# Tuning an antibody Fv against a bacterial HicB-like antitoxin

The target is a bacterial HicB-like antitoxin: MSPKTLRLGYVSLPFDKIMNMIYWKSDKFWLGRFIEHPDIMTQGETIEELEKNLKDAFEVFLIYSITTR

The starting Fv, with VH and VL each numbered sequentially: VH: EVQLEESGPELVRPGTSVKISCKASGYVFSVSIMGWVKQRPGHGFEWIGDIYIYTGRTTNNEKFRGKAILTADTSSSTAYMQLSSLTSEDSAVYFCARLEFSTHILAYWGQGTSVTVSS VL: DIVLTQAAFSNPVTLGASASISCRSSKSLTSPLGKKLFYWYLQKPGQSPQLLIYQASKRFSGAPDRFSGSGSGTDFTLRISRVEAEDVGVYYCAQLGRLSLTFGGGTKLEIK

All structures and binding outcomes here are computer predictions, and none has been measured in the laboratory.

## Trial 1: VL Ser100 to Thr

Does VL Ser100 to Thr improve binding over the incumbent, our best design so far? No, predicted binding is on a par. Neither side chain at this CDR-L3 position makes steady contact with the target, so the extra methyl group probably has little to act on. The starting design stays.

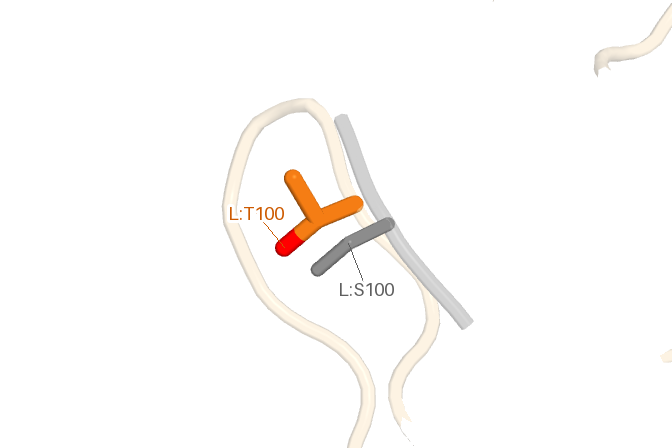
VL Ser100 to Thr, with no target residue close enough to draw; close-ups show the old side chain in gray, the new in orange and target residues in blue. Dashes in these pictures mark polar contacts in a single prediction; the description keeps to bonds found in a majority of the models.

## Trial 2: VL Ser31 to Ile

Does VL Ser31 to Ile make a better binder? No, the two are predicted to be level. In CDR-L1, serine hydrogen-bonds to target Glu59 and packs against Ile63, while isoleucine keeps no steady contact. VH Arg57 also loses its bond to the target's Ile66 backbone. These contacts appear dispensable here, but the mutation is not kept.

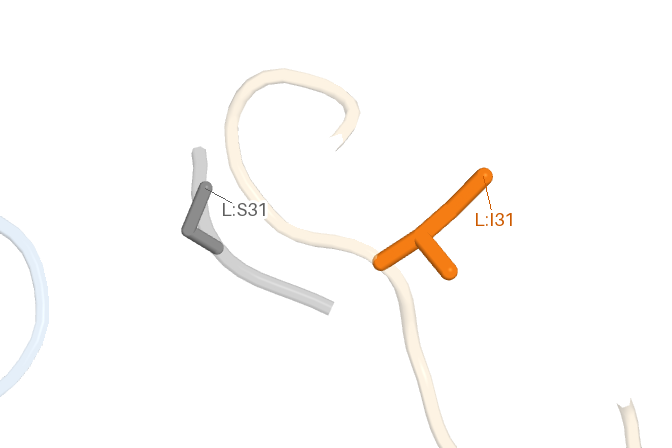
VL Ser31 to Ile, with the old binder laid onto the new pose and no target residue close enough to draw.

## Trial 3: VH Tyr54 to Leu

Does VH Tyr54 to Leu bind more tightly or more loosely? Neither; it should bind about as well. This CDR-H2 tyrosine lies against target Asp39 and Met41, and leucine retains only Met41. That hydrophobic contact may be enough in this design. Tyrosine stays.

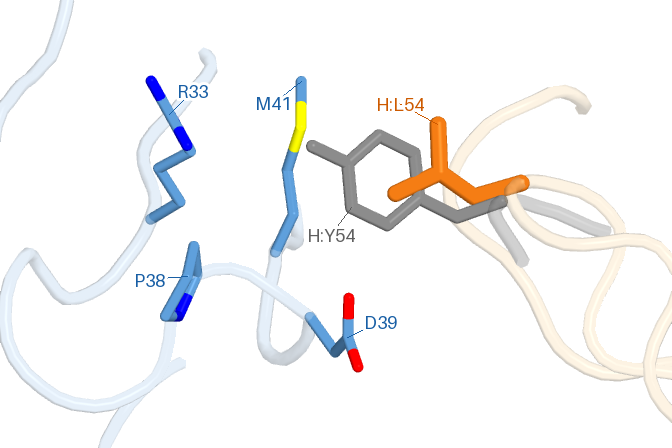
VH Tyr54 to Leu, with target Arg33, Pro38, Asp39 and Met41.

## Trial 4: VH Thr58 to Ile

Would binding be better or worse after VH Thr58 to Ile? Better, the model predicts. Neither residue at this CDR-H2 position steadily touches the target. Nearby, VH Tyr54 gains a hydrogen bond to the target's Pro38 backbone, while VH Tyr52 loses one to the Asp39 backbone. VL Ser31 also gives up its bond to target Glu59. The benefit may come indirectly, from a repositioned loop. This variant becomes the incumbent.

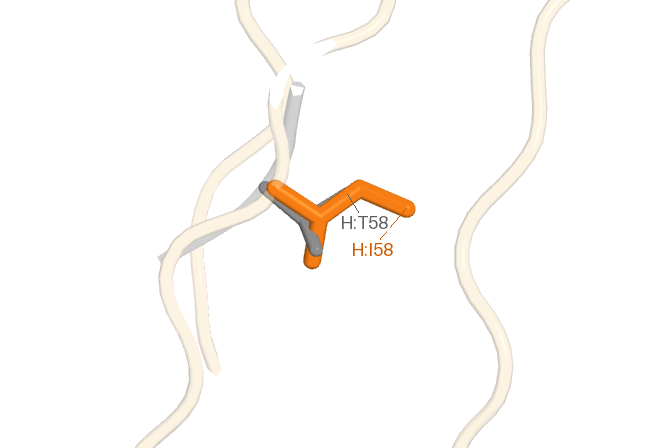
VH Thr58 to Ile, with no target residue close enough to draw.

## Trial 5: VL Leu99 to Gly

Is there any benefit from VL Leu99 to Gly? None; it is a predicted liability. Leucine only grazes target Tyr64, glycine grazes Ile63 and Tyr64, and VL Ser31 stops packing on Ile63. Such small changes do not clearly explain the decline. Leucine remains in CDR-L3.

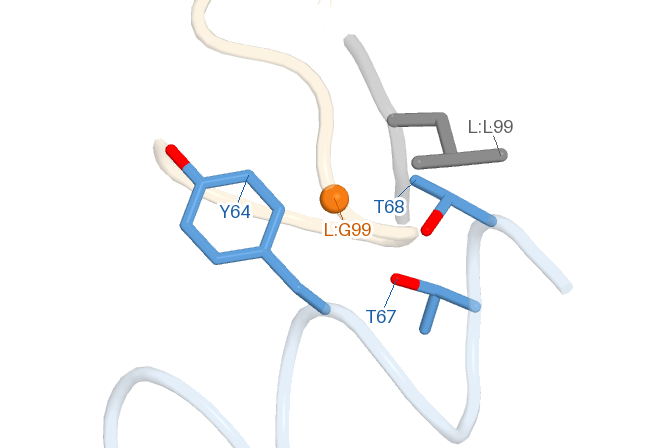
VL Leu99 to Gly, with target Tyr64, Thr67 and Thr68.

## Trial 6: VH Val31 to Asp

Might VH Val31 to Asp bind more poorly? Yes, far poorer binding is expected. This CDR-H1 valine rests on the target strand formed by Met41, Thr42 and Gln43. With aspartate, the model cannot place the binder with confidence. A likely reason is the cost of stripping water from a charge at a site suited to nonpolar packing. Valine stays.

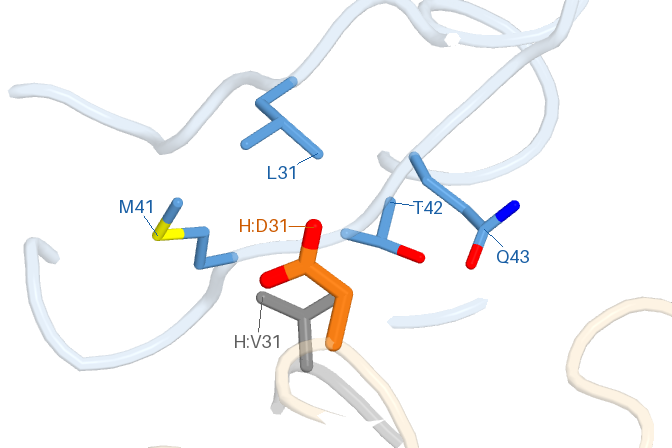
VH Val31 to Asp, with the variant laid onto the earlier design's pose beside target Leu31, Met41, Thr42 and Gln43.

## Trial 7: VH Arg57 to Thr

Does VH Arg57 to Thr improve binding? No, predicted binding declines. In the incumbent, this CDR-H2 arginine merely brushes target Thr67 and Thr68. Threonine packs against Ile66, and VH Tyr52 recovers its bond to the target's Asp39 backbone. These apparent gains leave the decline unexplained, and arginine is retained.

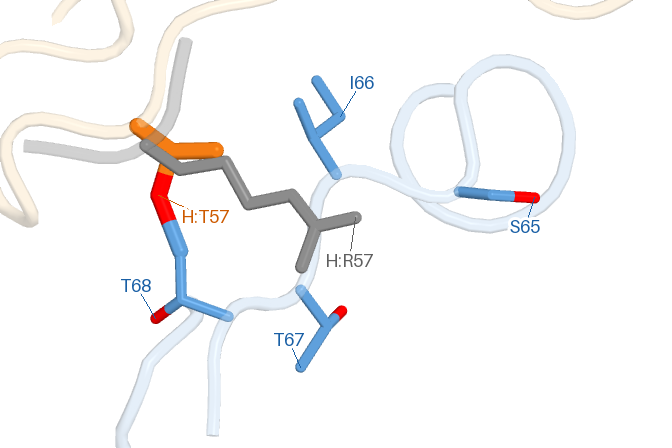
VH Arg57 to Thr, with target Ser65, Ile66, Thr67 and Thr68.

## Trial 8: VH Asp50 to Glu

Is the VH Asp50 to Glu version a better binder? No, it is predicted to be much poorer. Aspartate, at the base of CDR-H2, scarcely reaches target Tyr64, yet glutamate leaves no reliable model of the complex. The charge is unchanged, so perhaps the longer side chain does not fit. Aspartate stays.

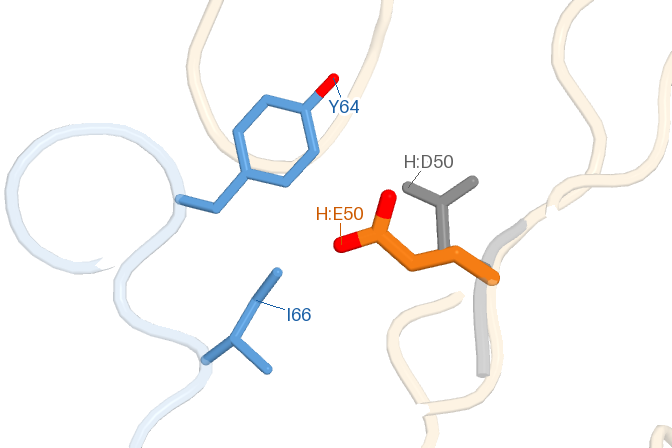
VH Asp50 to Glu, with the variant laid onto the earlier design's pose beside target Tyr64 and Ile66.

## Trial 9: VH Val28 to Ile

Does VH Val28 to Ile tighten or loosen binding? It loosens it, according to the prediction. Both residues, in CDR-H1, pack against target Phe29, Leu31 and Gln43 and make a backbone hydrogen bond to Gln43. The contacts offer no explanation, though the extra carbon may crowd an already snug fit. Valine is kept.

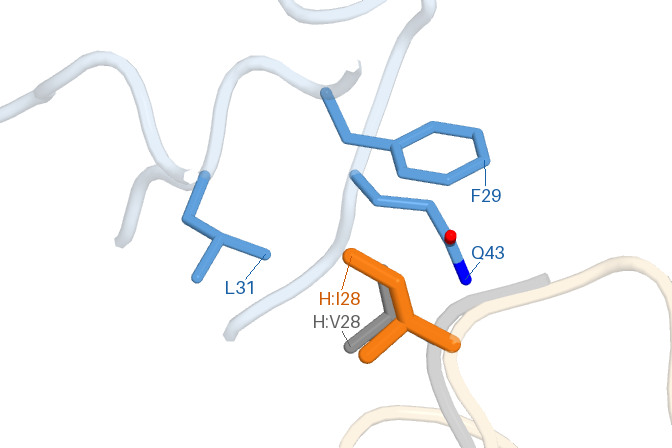
VH Val28 to Ile, with target Phe29, Leu31 and Gln43.

## Trial 10: VH Ile53 to Pro

Would the Fv bind better or worse after VH Ile53 to Pro? It is expected to bind better. Neither residue holds a contact with the target, but VH Arg57 now packs against target Phe61, while VL Ser31 leaves Ile63. Proline restricts the backbone and may hold CDR-H2 in a favorable shape. The mutation joins VH Ile58 in the incumbent.

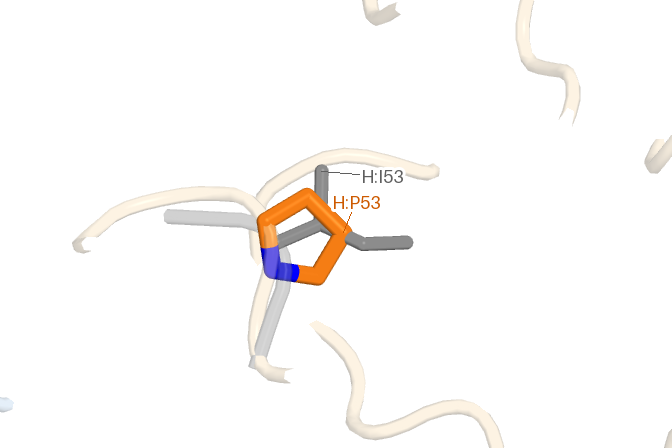
VH Ile53 to Pro, with no target residue close enough to draw.

## Trial 11: VL Leu99 to Gly

Does VL Leu99 to Gly bring any benefit in this newer incumbent? Neither benefit nor harm is predicted. Leucine now packs on target Ile66, a contact glycine gives up. VL Leu33 gains target Ile63, while VL Leu37 loses it and VH Leu99 loses Val60. The contacts do not show why the penalty of trial 5 disappears, but the effect seems to depend on the surrounding design. Leucine stays.

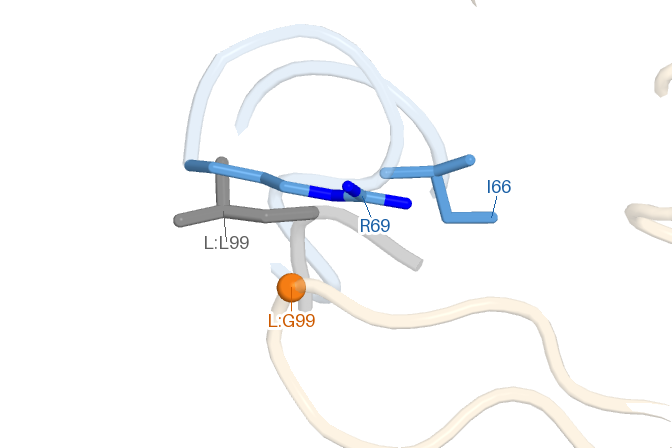
VL Leu99 to Gly, with target Ile66 and Arg69.

## Trial 12: VL Leu96 to Lys

Might VL Leu96 to Lys weaken binding? No; the variant should bind better. This CDR-L3 leucine packs on target Ile63 and Tyr64, whereas lysine packs on Ile66. VH Trp47 also reaches target Ile66, and VH His104 and VL Ser31 pick up Tyr64. No salt bridge appears, so lysine may help through its long, flexible hydrocarbon stem, letting this target loop settle differently. The variant becomes the incumbent.

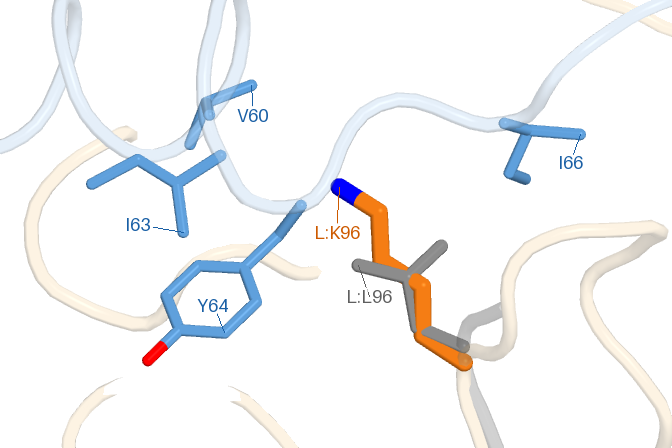
VL Leu96 to Lys, with target Val60, Ile63, Tyr64 and Ile66.

## Trial 13: VH Tyr54 to Asn

Is binding improved by VH Tyr54 to Asn? No, modelled binding declines. Tyrosine now bonds to the target's Pro38 backbone as well as packing on Asp39 and Met41. Asparagine replaces all this with a bond to the Asp39 backbone, and VH Trp47 and VL Lys96 lose target Ile66. A short polar side chain seems unable to supply the ring's reach and packing. Tyrosine is retained.

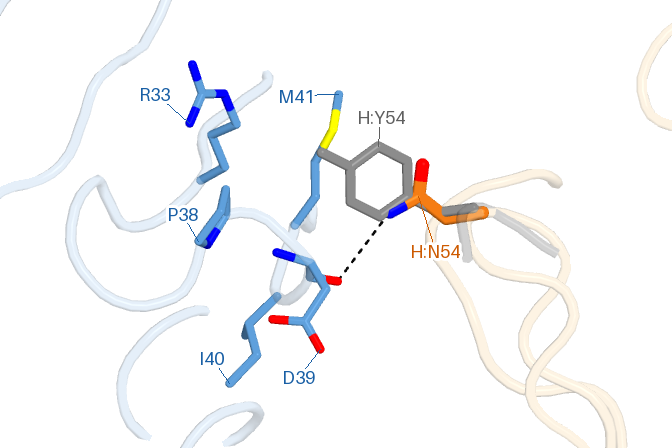
VH Tyr54 to Asn, with target Arg33, Pro38, Asp39, Ile40 and Met41.

## Trial 14: VH Arg98 to Lys

Does VH Arg98 to Lys give a better binder? No, the predictions are on a par. Arginine, at the base of CDR-H3, only skims target Gln43, and lysine has no steady contact. The swap preserves the charge and probably sacrifices little. The incumbent is unchanged.

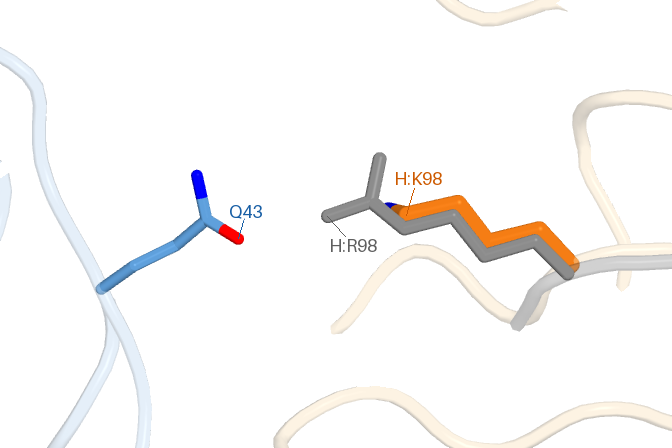
VH Arg98 to Lys, with target Gln43.

## Trial 15: VL Lys96 to Ile

Does VL Lys96 to Ile bind more tightly or more loosely? More loosely, in the model. Isoleucine packs on target Tyr64 instead of Ile66. VH Trp47 also loses target Ile66, and VL Pro32 loses its backbone bond to Tyr64. Like leucine before it, this branched side chain seems to favor a less productive arrangement of the target loop. Lysine stays.

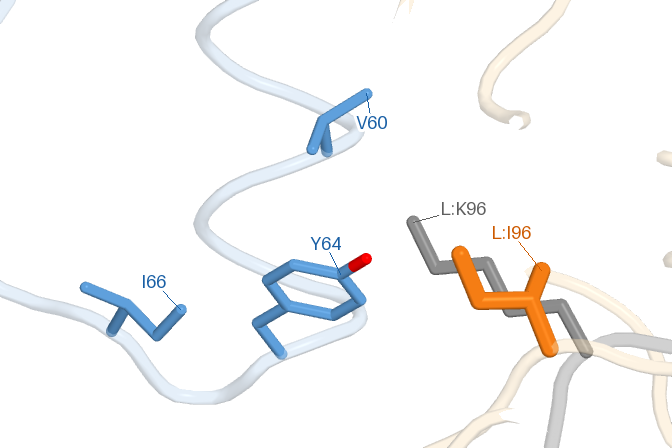
VL Lys96 to Ile, with target Val60, Tyr64 and Ile66.

## Trial 16: VH Phe101 to Ser

Would binding be better or worse after VH Phe101 to Ser? Far worse, the model suggests. This CDR-H3 ring packs against Thr42 on the target's strand and Asp56, Ala57, Val60 and Phe61 on its helix. Serine retains only Asp56, and other VH contacts with target Phe61 and Ile66 fall away. The ring probably serves as a hydrophobic anchor that a small polar residue cannot replace. Phenylalanine is kept.

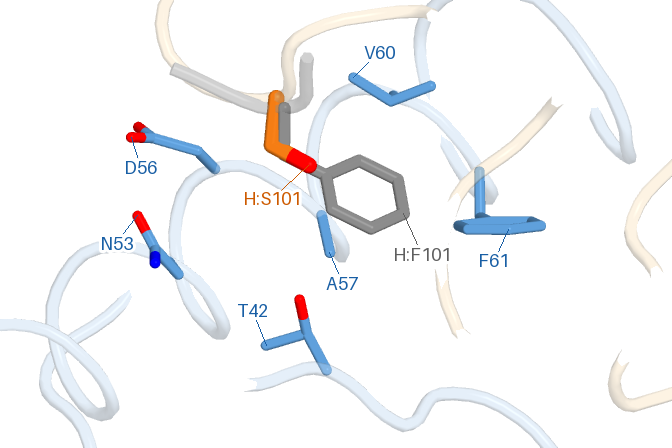
VH Phe101 to Ser, with target Thr42, Asn53, Asp56, Ala57, Val60 and Phe61.

## Trial 17: VH Tyr54 to Ile

Is there any benefit from VH Tyr54 to Ile? None; weaker binding is predicted. Isoleucine keeps target Met41 but loses the Asp39 packing and the Pro38 backbone bond. Leucine was tolerated in trial 3, before that bond existed, which suggests tyrosine matters more once its hydroxyl has a partner. Tyrosine stays.

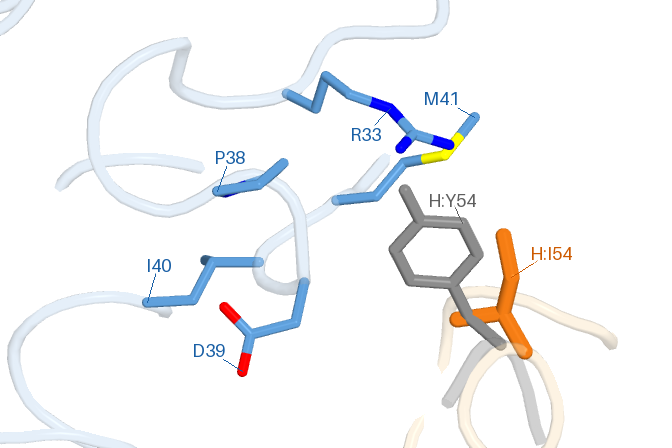
VH Tyr54 to Ile, with target Arg33, Pro38, Asp39, Ile40 and Met41.

## What this target wants from a binder

The best design comes from trial 12 and carries VH Ile53 to Pro, VH Thr58 to Ile and VL Leu96 to Lys. It is predicted to bind far better than the start, with a confidently modelled interface.

Its sequence is: VH: EVQLEESGPELVRPGTSVKISCKASGYVFSVSIMGWVKQRPGHGFEWIGDIYPYTGRITNNEKFRGKAILTADTSSSTAYMQLSSLTSEDSAVYFCARLEFSTHILAYWGQGTSVTVSS VL: DIVLTQAAFSNPVTLGASASISCRSSKSLTSPLGKKLFYWYLQKPGQSPQLLIYQASKRFSGAPDRFSGSGSGTDFTLRISRVEAEDVGVYYCAQKGRLSLTFGGGTKLEIK

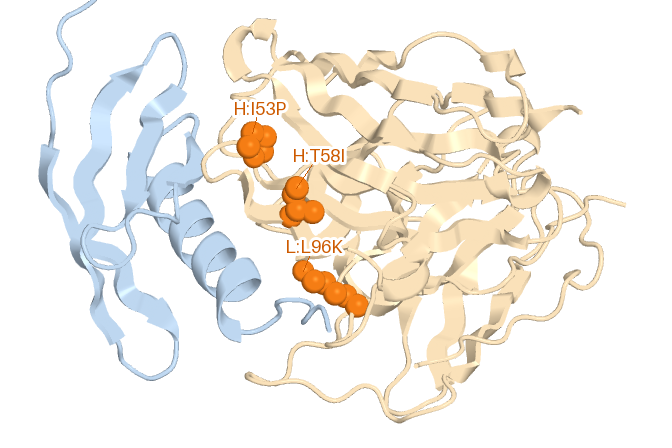
The whole final complex, with the target in pale blue, the binder in pale orange and side chains that differ from the start as orange spheres.

The predictions favor a large hydrophobic ring at VH 101, between target Thr42 and the helix bearing Val60 and Phe61. They favor compact valines at VH 28 and 31 against the target's strands, and tyrosine at VH 54 to combine Met41 packing with a bond to the Pro38 backbone. VH Pro53 and Ile58 appear to help indirectly, with VH Arg57 lying against target Phe61.

Along the target's Tyr64 to Ile66 loop, long, flexible lysine is preferred at VL 96 over leucine or isoleucine. Target Glu59 pairs with VH His104 and VL Lys35, although neither was varied.

Above all, the predictions argue against aspartate at VH 31, lengthening VH Asp50 to glutamate, and shrinking VH Phe101 to serine. Extra bulk at VH 28, threonine at VH 57, and asparagine or isoleucine at VH 54 carry smaller predicted costs.